# Nanobody mutations at the surface of an NTE family protein

Target, an NTE family protein from Bacillota: MSRPKIGLALSSGAARGLAHIGVLKVLEQEGIPVDFIAGSSMGSIIGVLYANGLNLDLCEQLAIRLKRKHWLDLTVPRRGFVIGDKVKELIGLLTHHKRLEELRIPTAVIATDLIAGERVVFTSGPIDEAVRASISIPGIFEPVRIGDRLLVDGGVIDRVPISVVREMGADFVIAVDVIPRISRVQVVNIFDVIAQTLGIMERELSNGQIRSADFVIHPDVSDISPTAFTRVEECIRRGEDEARAQVRQLKELIQNWQGESVNEFQNAE

Starting nanobody, numbered sequentially along its chain: QVQLVESGGGLVQPGRSLRLSCAASGYTLRIFVAAWYRQAPGKQRELVASIYDDGETNYADSVKGRFTISRDNGKNTVYLQMNSLKPEDTAVYYCNVNLISYWGQGTQVTVSS

This is the structural model for those sequences.
Amino acid sequence: MSRPKIGLALSSGAARGLAHIGVLKVLEQEGIPVDFIAGSSMGSIIGVLYANGLNLDLCEQLAIRLKRKHWLDLTVPRRGFVIGDKVKELIGLLTHHKRLEELRIPTAVIATDLIAGERVVFTSGPIDEAVRASISIPGIFEPVRIGDRLLVDGGVIDRVPISVVREMGADFVIAVDVIPRISRVQVVNIFDVIAQTLGIMERELSNGQIRSADFVIHPDVSDISPTAFTRVEECIRRGEDEARAQVRQLKELIQNWQGESVNEFQNAE
Amino acid sequence: QVQLVESGGGLVQPGRSLRLSCAASGYTLRIFVAAWYRQAPGKQRELVASIYDDGETNYADSVKGRFTISRDNGKNTVYLQMNSLKPEDTAVYYCNVNLISYWGQGTQVTVSS
């Protein structure tokens, strides 16, 4: 039997989304193929870097050592919105100014059209532009204008883009969801309030959608703040631990996969 | 087309030093992060050292205090100073810049009596 085409849906999650690196390390070590990727917000960053063929060990070291000055550019010192030019430049450098259609793995980046209230799915165009739009967390980053669209974070409308990888052609969807059901972190500043509020809203929107994945990897990052970019190594380890605990079951499901296509329904009649 | 060219390897006695160089020929982007890896026969490639554009460095435990990664600002050249070499440092050494997905030919380092 031919294997299923594997889709990987990477959730939003701000700093918690760095757990995606740990999950990907295990998938790569265990030889699990990935045919399609879709990502929202931090999931889009990790998704495009992986699709570009990144070295995961170096990616981990980069994330651990990344300082605020490398990505943070405020409109007003200490209290403005993040302009986002620095993070856009960084993504551009790390993806070598490629376009989405040049990636080794077909990859979709999710954003939200704030004016139309609609999902925007980037499958072509400059990677840095698509990712910059996808990470534009309301109240934290300046939104991105592209043509008539004003774009904000993809997590607003589709935080775990399972349906997107299905539409790309995936037979088997692995969802990686880094937003915890219960957050065990203190809320001590306005960034925490915004991030927690968005996380709650994103989780509620995706509750039913998670069931449509064939497999869910859900790293336990409930005690790590979505703004805690000082706990990167721990996030990555949590992703690695969860994926390693589930990978045997994942392999069995892939090996035992039996296609449920329109043709199979037609043959039963 | 971008080419990674490692040089400076050789055969040396334990306790001696070598300096490796990496030129990223044809690479026109700013180097945010550069790294050295090594691969001994029959083993997996391992990260040895990395350096960021702000000068911050990271090292594998096995080489801390003996190896120093550096870069030439404004040039696409990365260096690895290897002091107090041990037989277990014997490997082919490879560089990488900005997470580029391919590797050069590497440079052989052999440490033996």

All structures and effects reported here came from computational prediction, and none was measured.

## The CDR3 and CDR1 loops

The first variant combined L99V and I100T in the binder's CDR3. L99 had rested against target L54, L58, C59 and L94, and I100 against target H96. Predicted affinity was lower than for the starting design. T100 still met H96, but V99 reached only L58 and L94, and binder S101 lost contact with target G53. Valine was probably too short for this hydrophobic patch, although the threonine may have contributed.

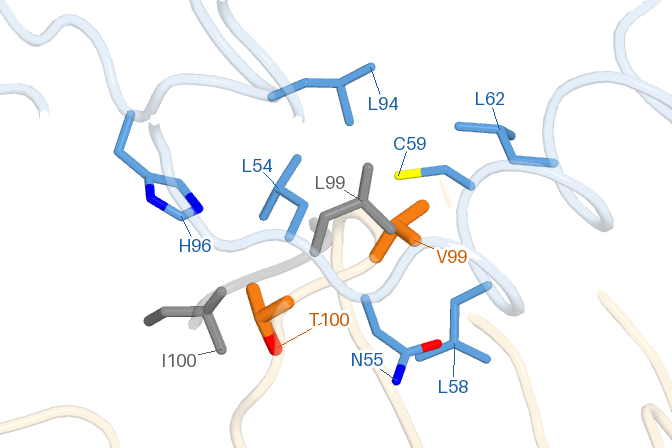
L99V and I100T near target L54, L58, C59, L94 and H96, with old side chains in gray, new ones in orange and target residues in blue. Throughout, dashed lines are the polar contacts of just the one model drawn; the description keeps to bonds found in a majority of the models.

Y27F removed the hydroxyl from a CDR1 tyrosine lying against target H96, and L99G removed the leucine side chain from the patch around target L58. This variant was predicted to bind far worse than the starting design. It could not be placed reliably on the target. Glycine would leave the patch uncovered and make CDR3 more flexible, a plausible cause that could not be separated from Y27F.

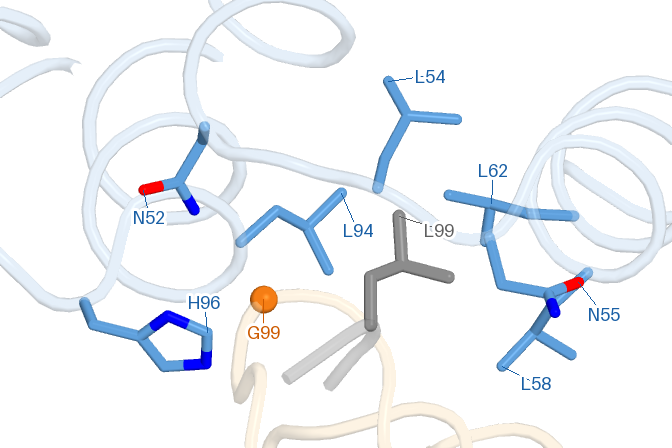
L99G, with the variant laid onto the earlier design's pose, near target L54, L58, L62 and L94.

Y27W and F32W enlarged two aromatic residues in CDR1. Y27 had touched target H96, while F32 had sat among target L62, L66, H70 and L90. The pair was predicted to be very harmful, and no dependable binding mode emerged. The space around F32 may have been too tight for the larger indole ring.

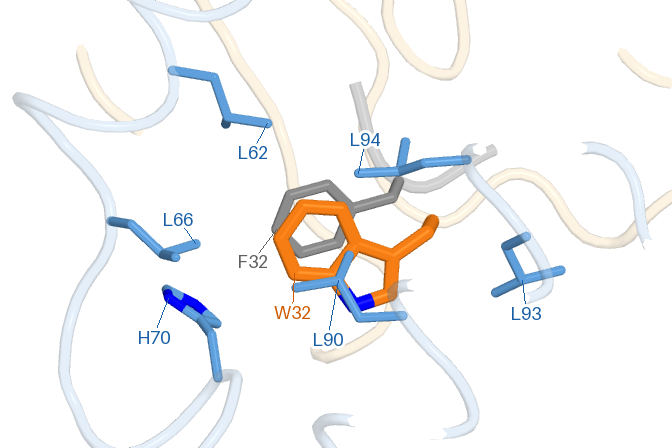
F32W among target L62, L66, H70 and L90.

R30I replaced a CDR1 arginine that formed a salt bridge with target E89 and leaned on L93. It came with L99W, at the CDR3 contact with target L58 and L94. Predicted binding was much weaker than at the start, and the geometry of the complex was uncertain. Isoleucine cannot form the salt bridge, and tryptophan may have overfilled the leucine's site. Either could account for the result.

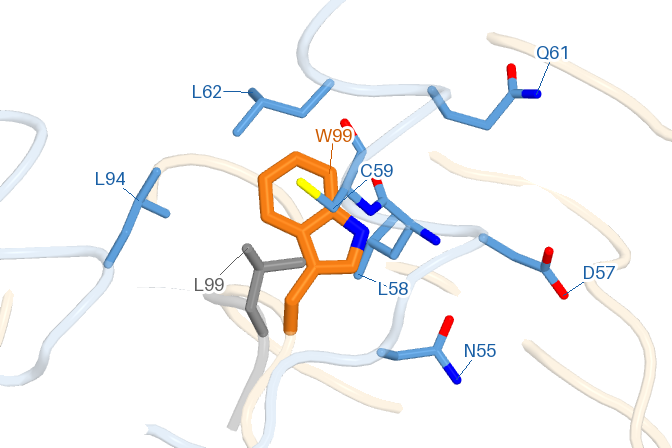
L99W, with the variant laid onto the earlier design's pose, near target L58, C59, L62 and L94.

## CDR2 and its neighbouring loops

The next variant paired Y27K, beside target H96, with E56W in CDR2, where the glutamate had formed a salt bridge with target K67. It was predicted to bind far worse than the starting design and had no well-defined position on the target. Losing a negative charge opposite K67 was one likely cost, and losing the aromatic ring beside H96 may have been another.

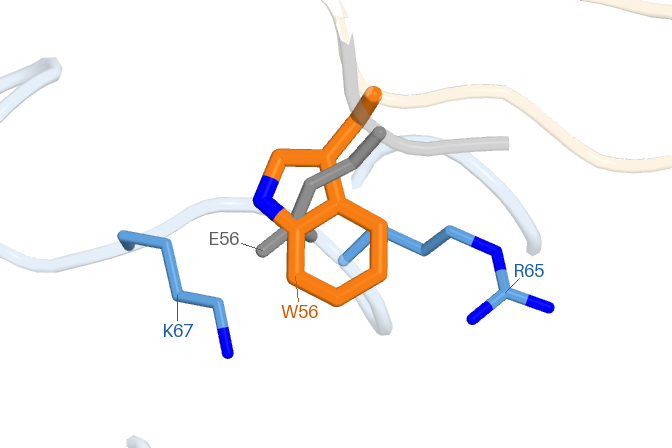
E56W beside target R65 and K67.

Y52L exchanged a CDR2 tyrosine that lay against target L62 and R65, and S101W enlarged a CDR3 serine next to target G53. Predicted affinity fell far below that of the starting design. No trustworthy complex was obtained, so the cause could only be inferred. Leucine lacks the flat face that tyrosine can offer an arginine, and tryptophan may not have fitted where serine approached the target's loop.

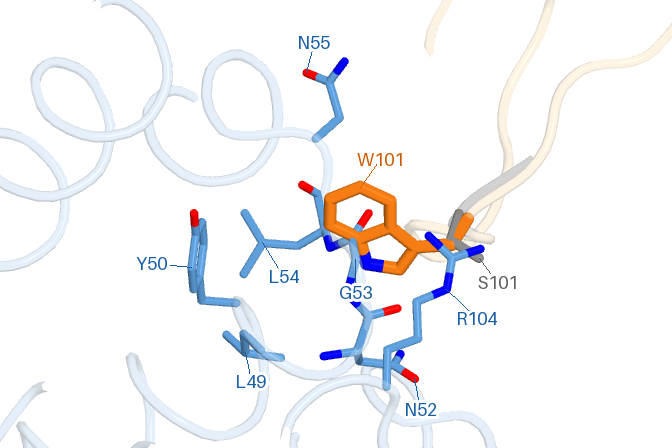
S101W, with the variant laid onto the earlier design's pose, near target N52, G53, L54 and N55.

F32Y added a hydroxyl to the ring seated among target L62, L66, H70 and L90. It was accompanied by N98G, at a CDR3 residue that only grazed target L93, L94 and H96. Together they were predicted to be strongly harmful, leaving the binder's placement unresolved. Burying a hydroxyl among leucines is usually costly, and glycine could also have loosened CDR3.

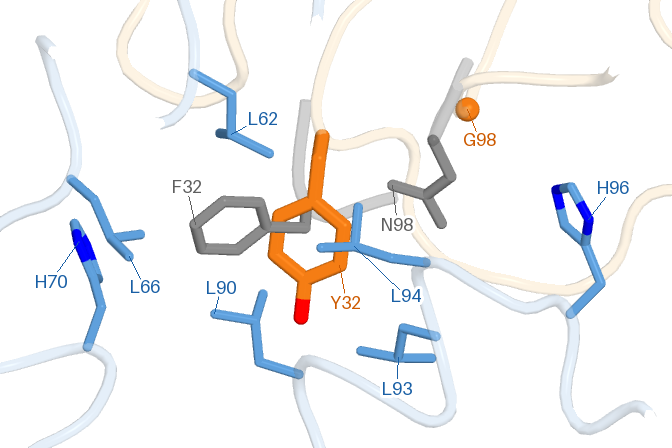
F32Y and N98G near target L62, L66, H70, L90, L94 and H96.

Y27N and Y52W changed the binder tyrosines that met target H96 and target L62 and R65, respectively. Compared with the starting design, predicted binding was much weaker, with no reliable arrangement of the two chains. Since both leucine and tryptophan at position 52 had appeared in poorly scoring pairs, the site may have favored the shape of tyrosine, but neither substitution was tested alone.

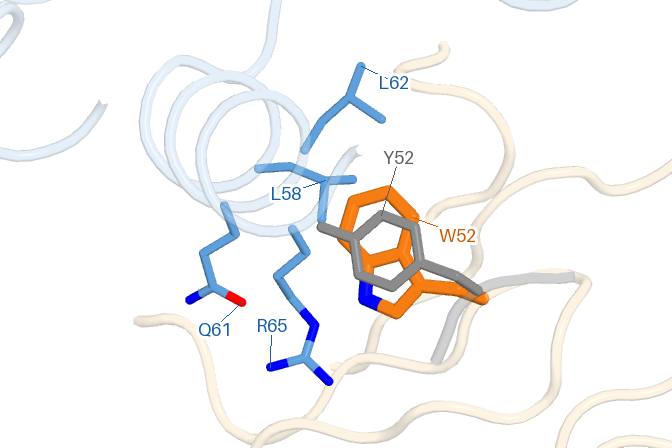
Y52W near target L58, Q61, L62 and R65.

E56Q neutralized the binder's partner for target K67, and I100Y put an aromatic ring in place of the isoleucine touching target H96. The variant was predicted to bind far worse than the starting design, and its docking was uncertain. Glutamine is nearly the size of glutamate, so any cost at position 56 probably came from the lost charge. The bulk of Y100 was an alternative explanation.

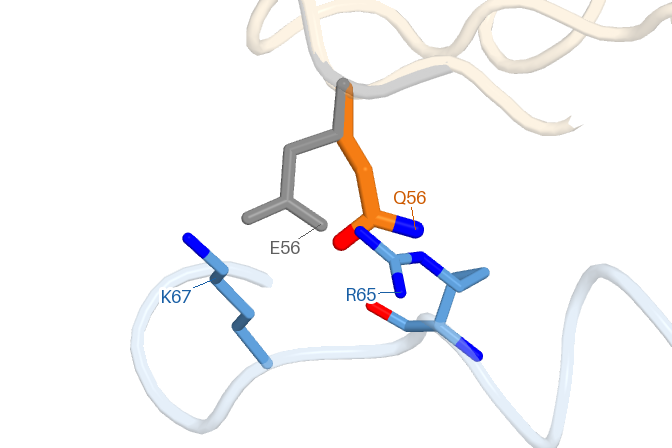
E56Q, with the variant laid onto the earlier design's pose, beside target R65 and K67.

## Loop residues around the target's histidines and R65

L29Y altered a CDR1 leucine that contacted target H96 and H97. D54N neutralized a CDR2 aspartate that formed a salt bridge with target K69 and a hydrogen bond with H70. Predicted affinity was lower than at the start. Y29 lay against L93 and H97, and N54 merely rested against H70. The backbone of binder I100 gained a hydrogen bond to H96, but binder Y27, R30 and E56 lost their packing against H96, L93 and K67, respectively. The missing salt bridge and disturbed CDR1 contacts probably outweighed the gain.

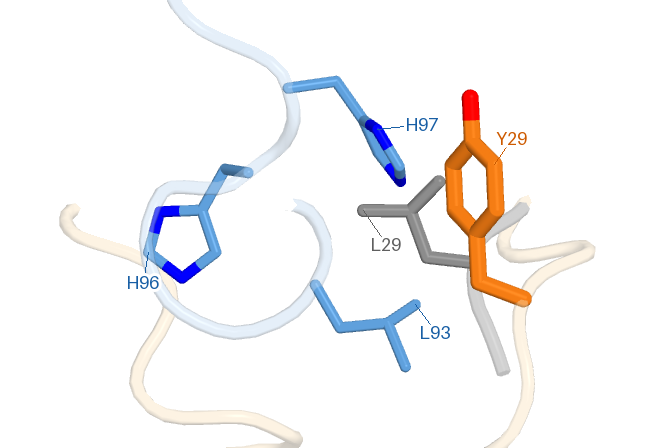
L29Y near target L93, H96 and H97.

S50N in CDR2 and V97A in CDR3 changed residues that had no consistent contact with the target. The pair was predicted to be harmful relative to the starting design. N50 only brushed target R65, and A97 stayed out of contact. Binder L47 and Y52 made new contacts with R65, while Y27, R30 and S101 lost packing against target H96, L93 and G53. The effect was probably indirect, perhaps through a shift in how the loops were supported.

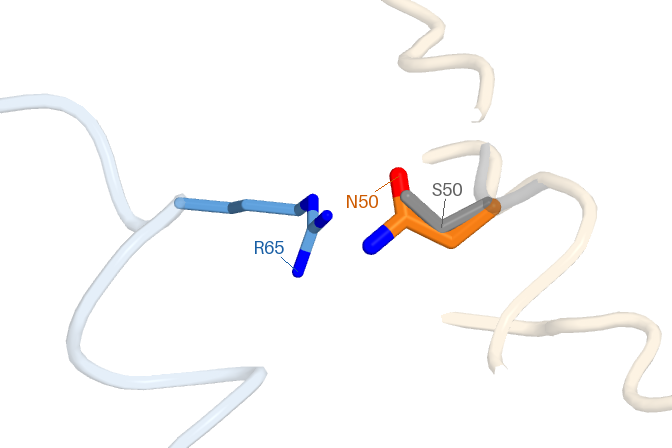
S50N beside target R65, with the old binder laid onto the new pose.

L29T and F32P both fell in CDR1, where L29 had met target H96 and H97 and F32 had occupied the hollow lined by target L62, L66, H70 and L90. Predicted binding was far weaker than for the starting design, and no credible complex formed. Both mutations reduced hydrophobic surface, and proline may also have distorted the loop.

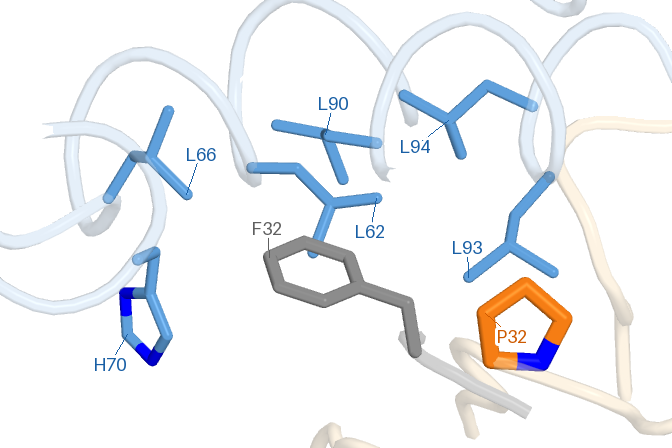
F32P among target L62, L66, H70 and L90.

L29E introduced a charge at the contact with target H96 and H97, alongside N98G at the residue that skimmed target L93, L94 and H96. This variant was predicted to bind much worse than the starting design. E29 touched L93 and hydrogen-bonded to H97, and the G98 backbone hydrogen-bonded to H96, while binder Y27 and R30 lost their packing against H96 and L93. These contacts did not explain the size of the loss. The cost of partly burying a carboxylate, or a more flexible CDR3, may have played a part.

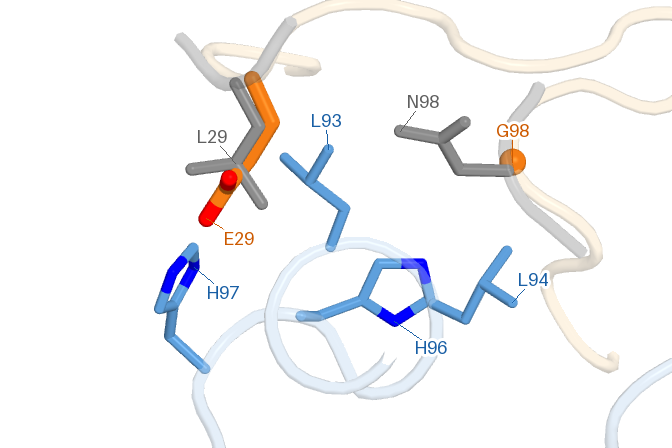
L29E and N98G near target L93, L94, H96 and H97.

## The target's L58 to K69 stretch and the adjoining contacts

E56D shortened the CDR2 acid paired with target K67, and N58Y replaced a CDR2 asparagine that had only faint contact with target Q61. Predicted affinity was higher than for the starting design, and this variant became the best design so far. D56 formed salt bridges with both R65 and K67, and Y58 lay against Q61 and R65. Binder D54 gained a salt bridge with K67, the T57 backbone hydrogen-bonded to R65, and L47 met target L58. Retaining the negative charge while adding an aromatic face probably suited this basic stretch, though the two contributions could not be separated.

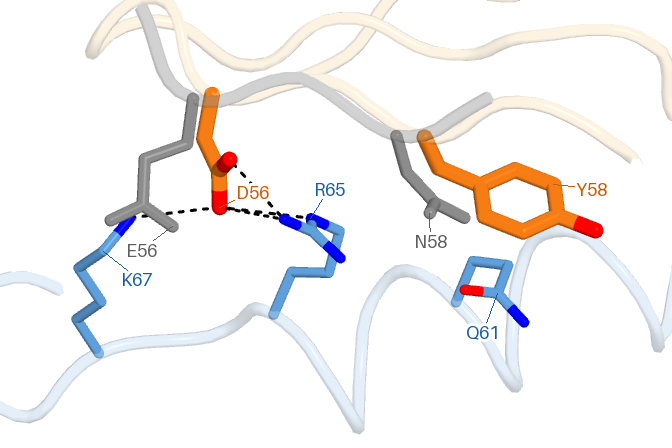
E56D and N58Y beside target Q61, R65 and K67.

R30E and N98M were then added to that design. R30 had paired with target E89 and touched L93, and the N98 backbone had hydrogen-bonded to target H96. The combination was predicted to be very harmful compared with the best design so far, and it gave no reliable binding mode. Placing a glutamate opposite E89 would turn attraction into repulsion, a likely cause, although M98 may also have mattered.

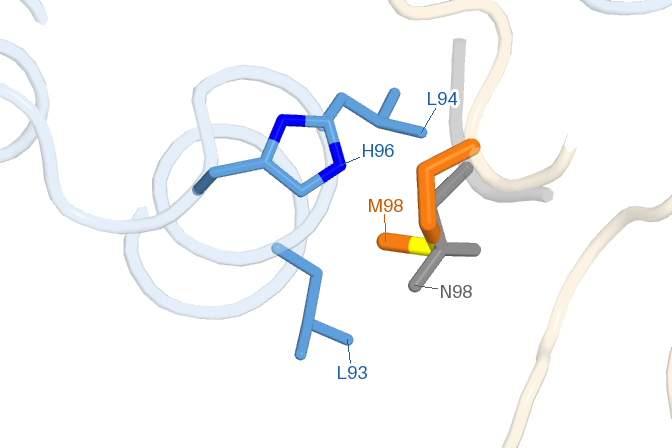
N98M, with the variant laid onto the earlier design's pose, near target L93, L94 and H96.

V33W enlarged a CDR1 valine that scarcely reached target L58 and L94, and D53S replaced a CDR2 aspartate that had hydrogen-bonded to target H70. The variant was predicted to bind better than the E56D and N58Y design and replaced it as the best design so far. W33 lay across target L58, Q61 and L62, whereas S53 made no lasting contact. Binder Y52 gained contacts with L66 and H70, including a hydrogen bond to the L66 backbone. Binder F32 and A35 lost contact with target L62 and L58, respectively, and Y27 lost a hydrogen bond to H96. Tryptophan probably covered hydrophobic surface that valine had left open, but S53 may have helped by letting CDR2 resettle.

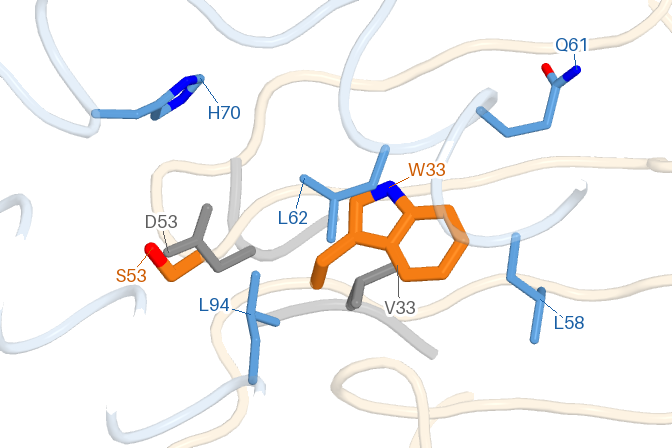
V33W and D53S near target L58, Q61, L62, H70 and L94.

On this background, D56N neutralized the aspartate now bridging target K67 and K69, and I100K placed a positive charge at the contact with target H96. Predicted binding was far weaker than for the best design so far, and neither mutation was kept. The binder moved to a different site, where N56 only grazed target R181, R203 and N207, and K100 formed a salt bridge with D214 close to the like-charged R166. The move suggested that the original interface tolerated the lost acid, the added lysine, or both, poorly.

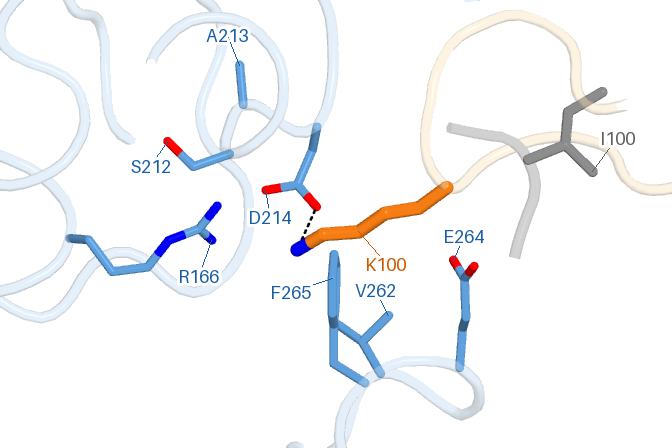
I100K near target R166 and D214, with the old binder laid onto the new pose.

## The resulting design

The best design overall carried V33W, D53S, E56D and N58Y. It was predicted to bind far better than the starting design, and its interface was modelled with confidence.

Final sequence: QVQLVESGGGLVQPGRSLRLSCAASGYTLRIFWAAWYRQAPGKQRELVASIYSDGDTYYADSVKGRFTISRDNGKNTVYLQMNSLKPEDTAVYYCNVNLISYWGQGTQVTVSS

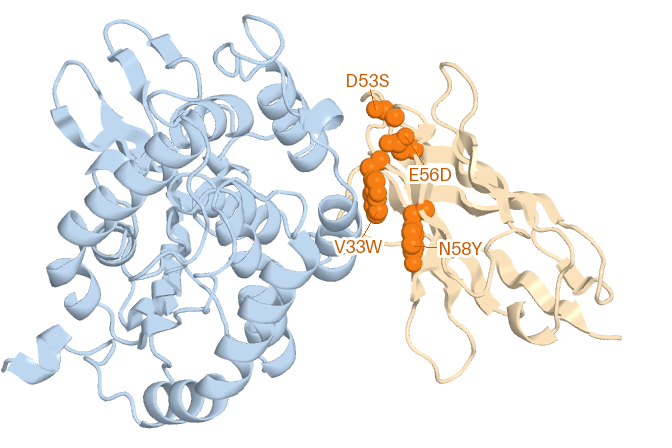
The final complex, with the target in pale blue, the binder in pale orange and side chains that differ from the start as orange spheres.

## What the predictions favor at this target

Because every variant changed two residues, preferences at single positions remain inferences. The predictions favored close-fitting hydrophobic side chains on the target's leucine-rich helices: binder L99 against L58, C59, L62 and L94, F32 against L66, H70 and L90, and W33 across L58, Q61 and L62. Along the target's basic stretch, they favored acids at binder positions 54 and 56, facing K67 and K69, with tyrosines at 52 and 58 against R65. At the other edge, they favored binder R30 opposite target E89, and Y27, L29 and I100 around target H96.

Changes to avoid, on this evidence, were shrinking or enlarging L99, replacing F32 even with another aromatic residue, and removing the charges at 30, 54 or 56. Variants that replaced N98, exchanged the tyrosine at 27 or 52, or put charged residues beside target H96 were also predicted to bind worse. Both predicted gains came from variants that placed a large aromatic side chain where a smaller one had hardly reached the target, while keeping the charged partners of E89, K67 and K69.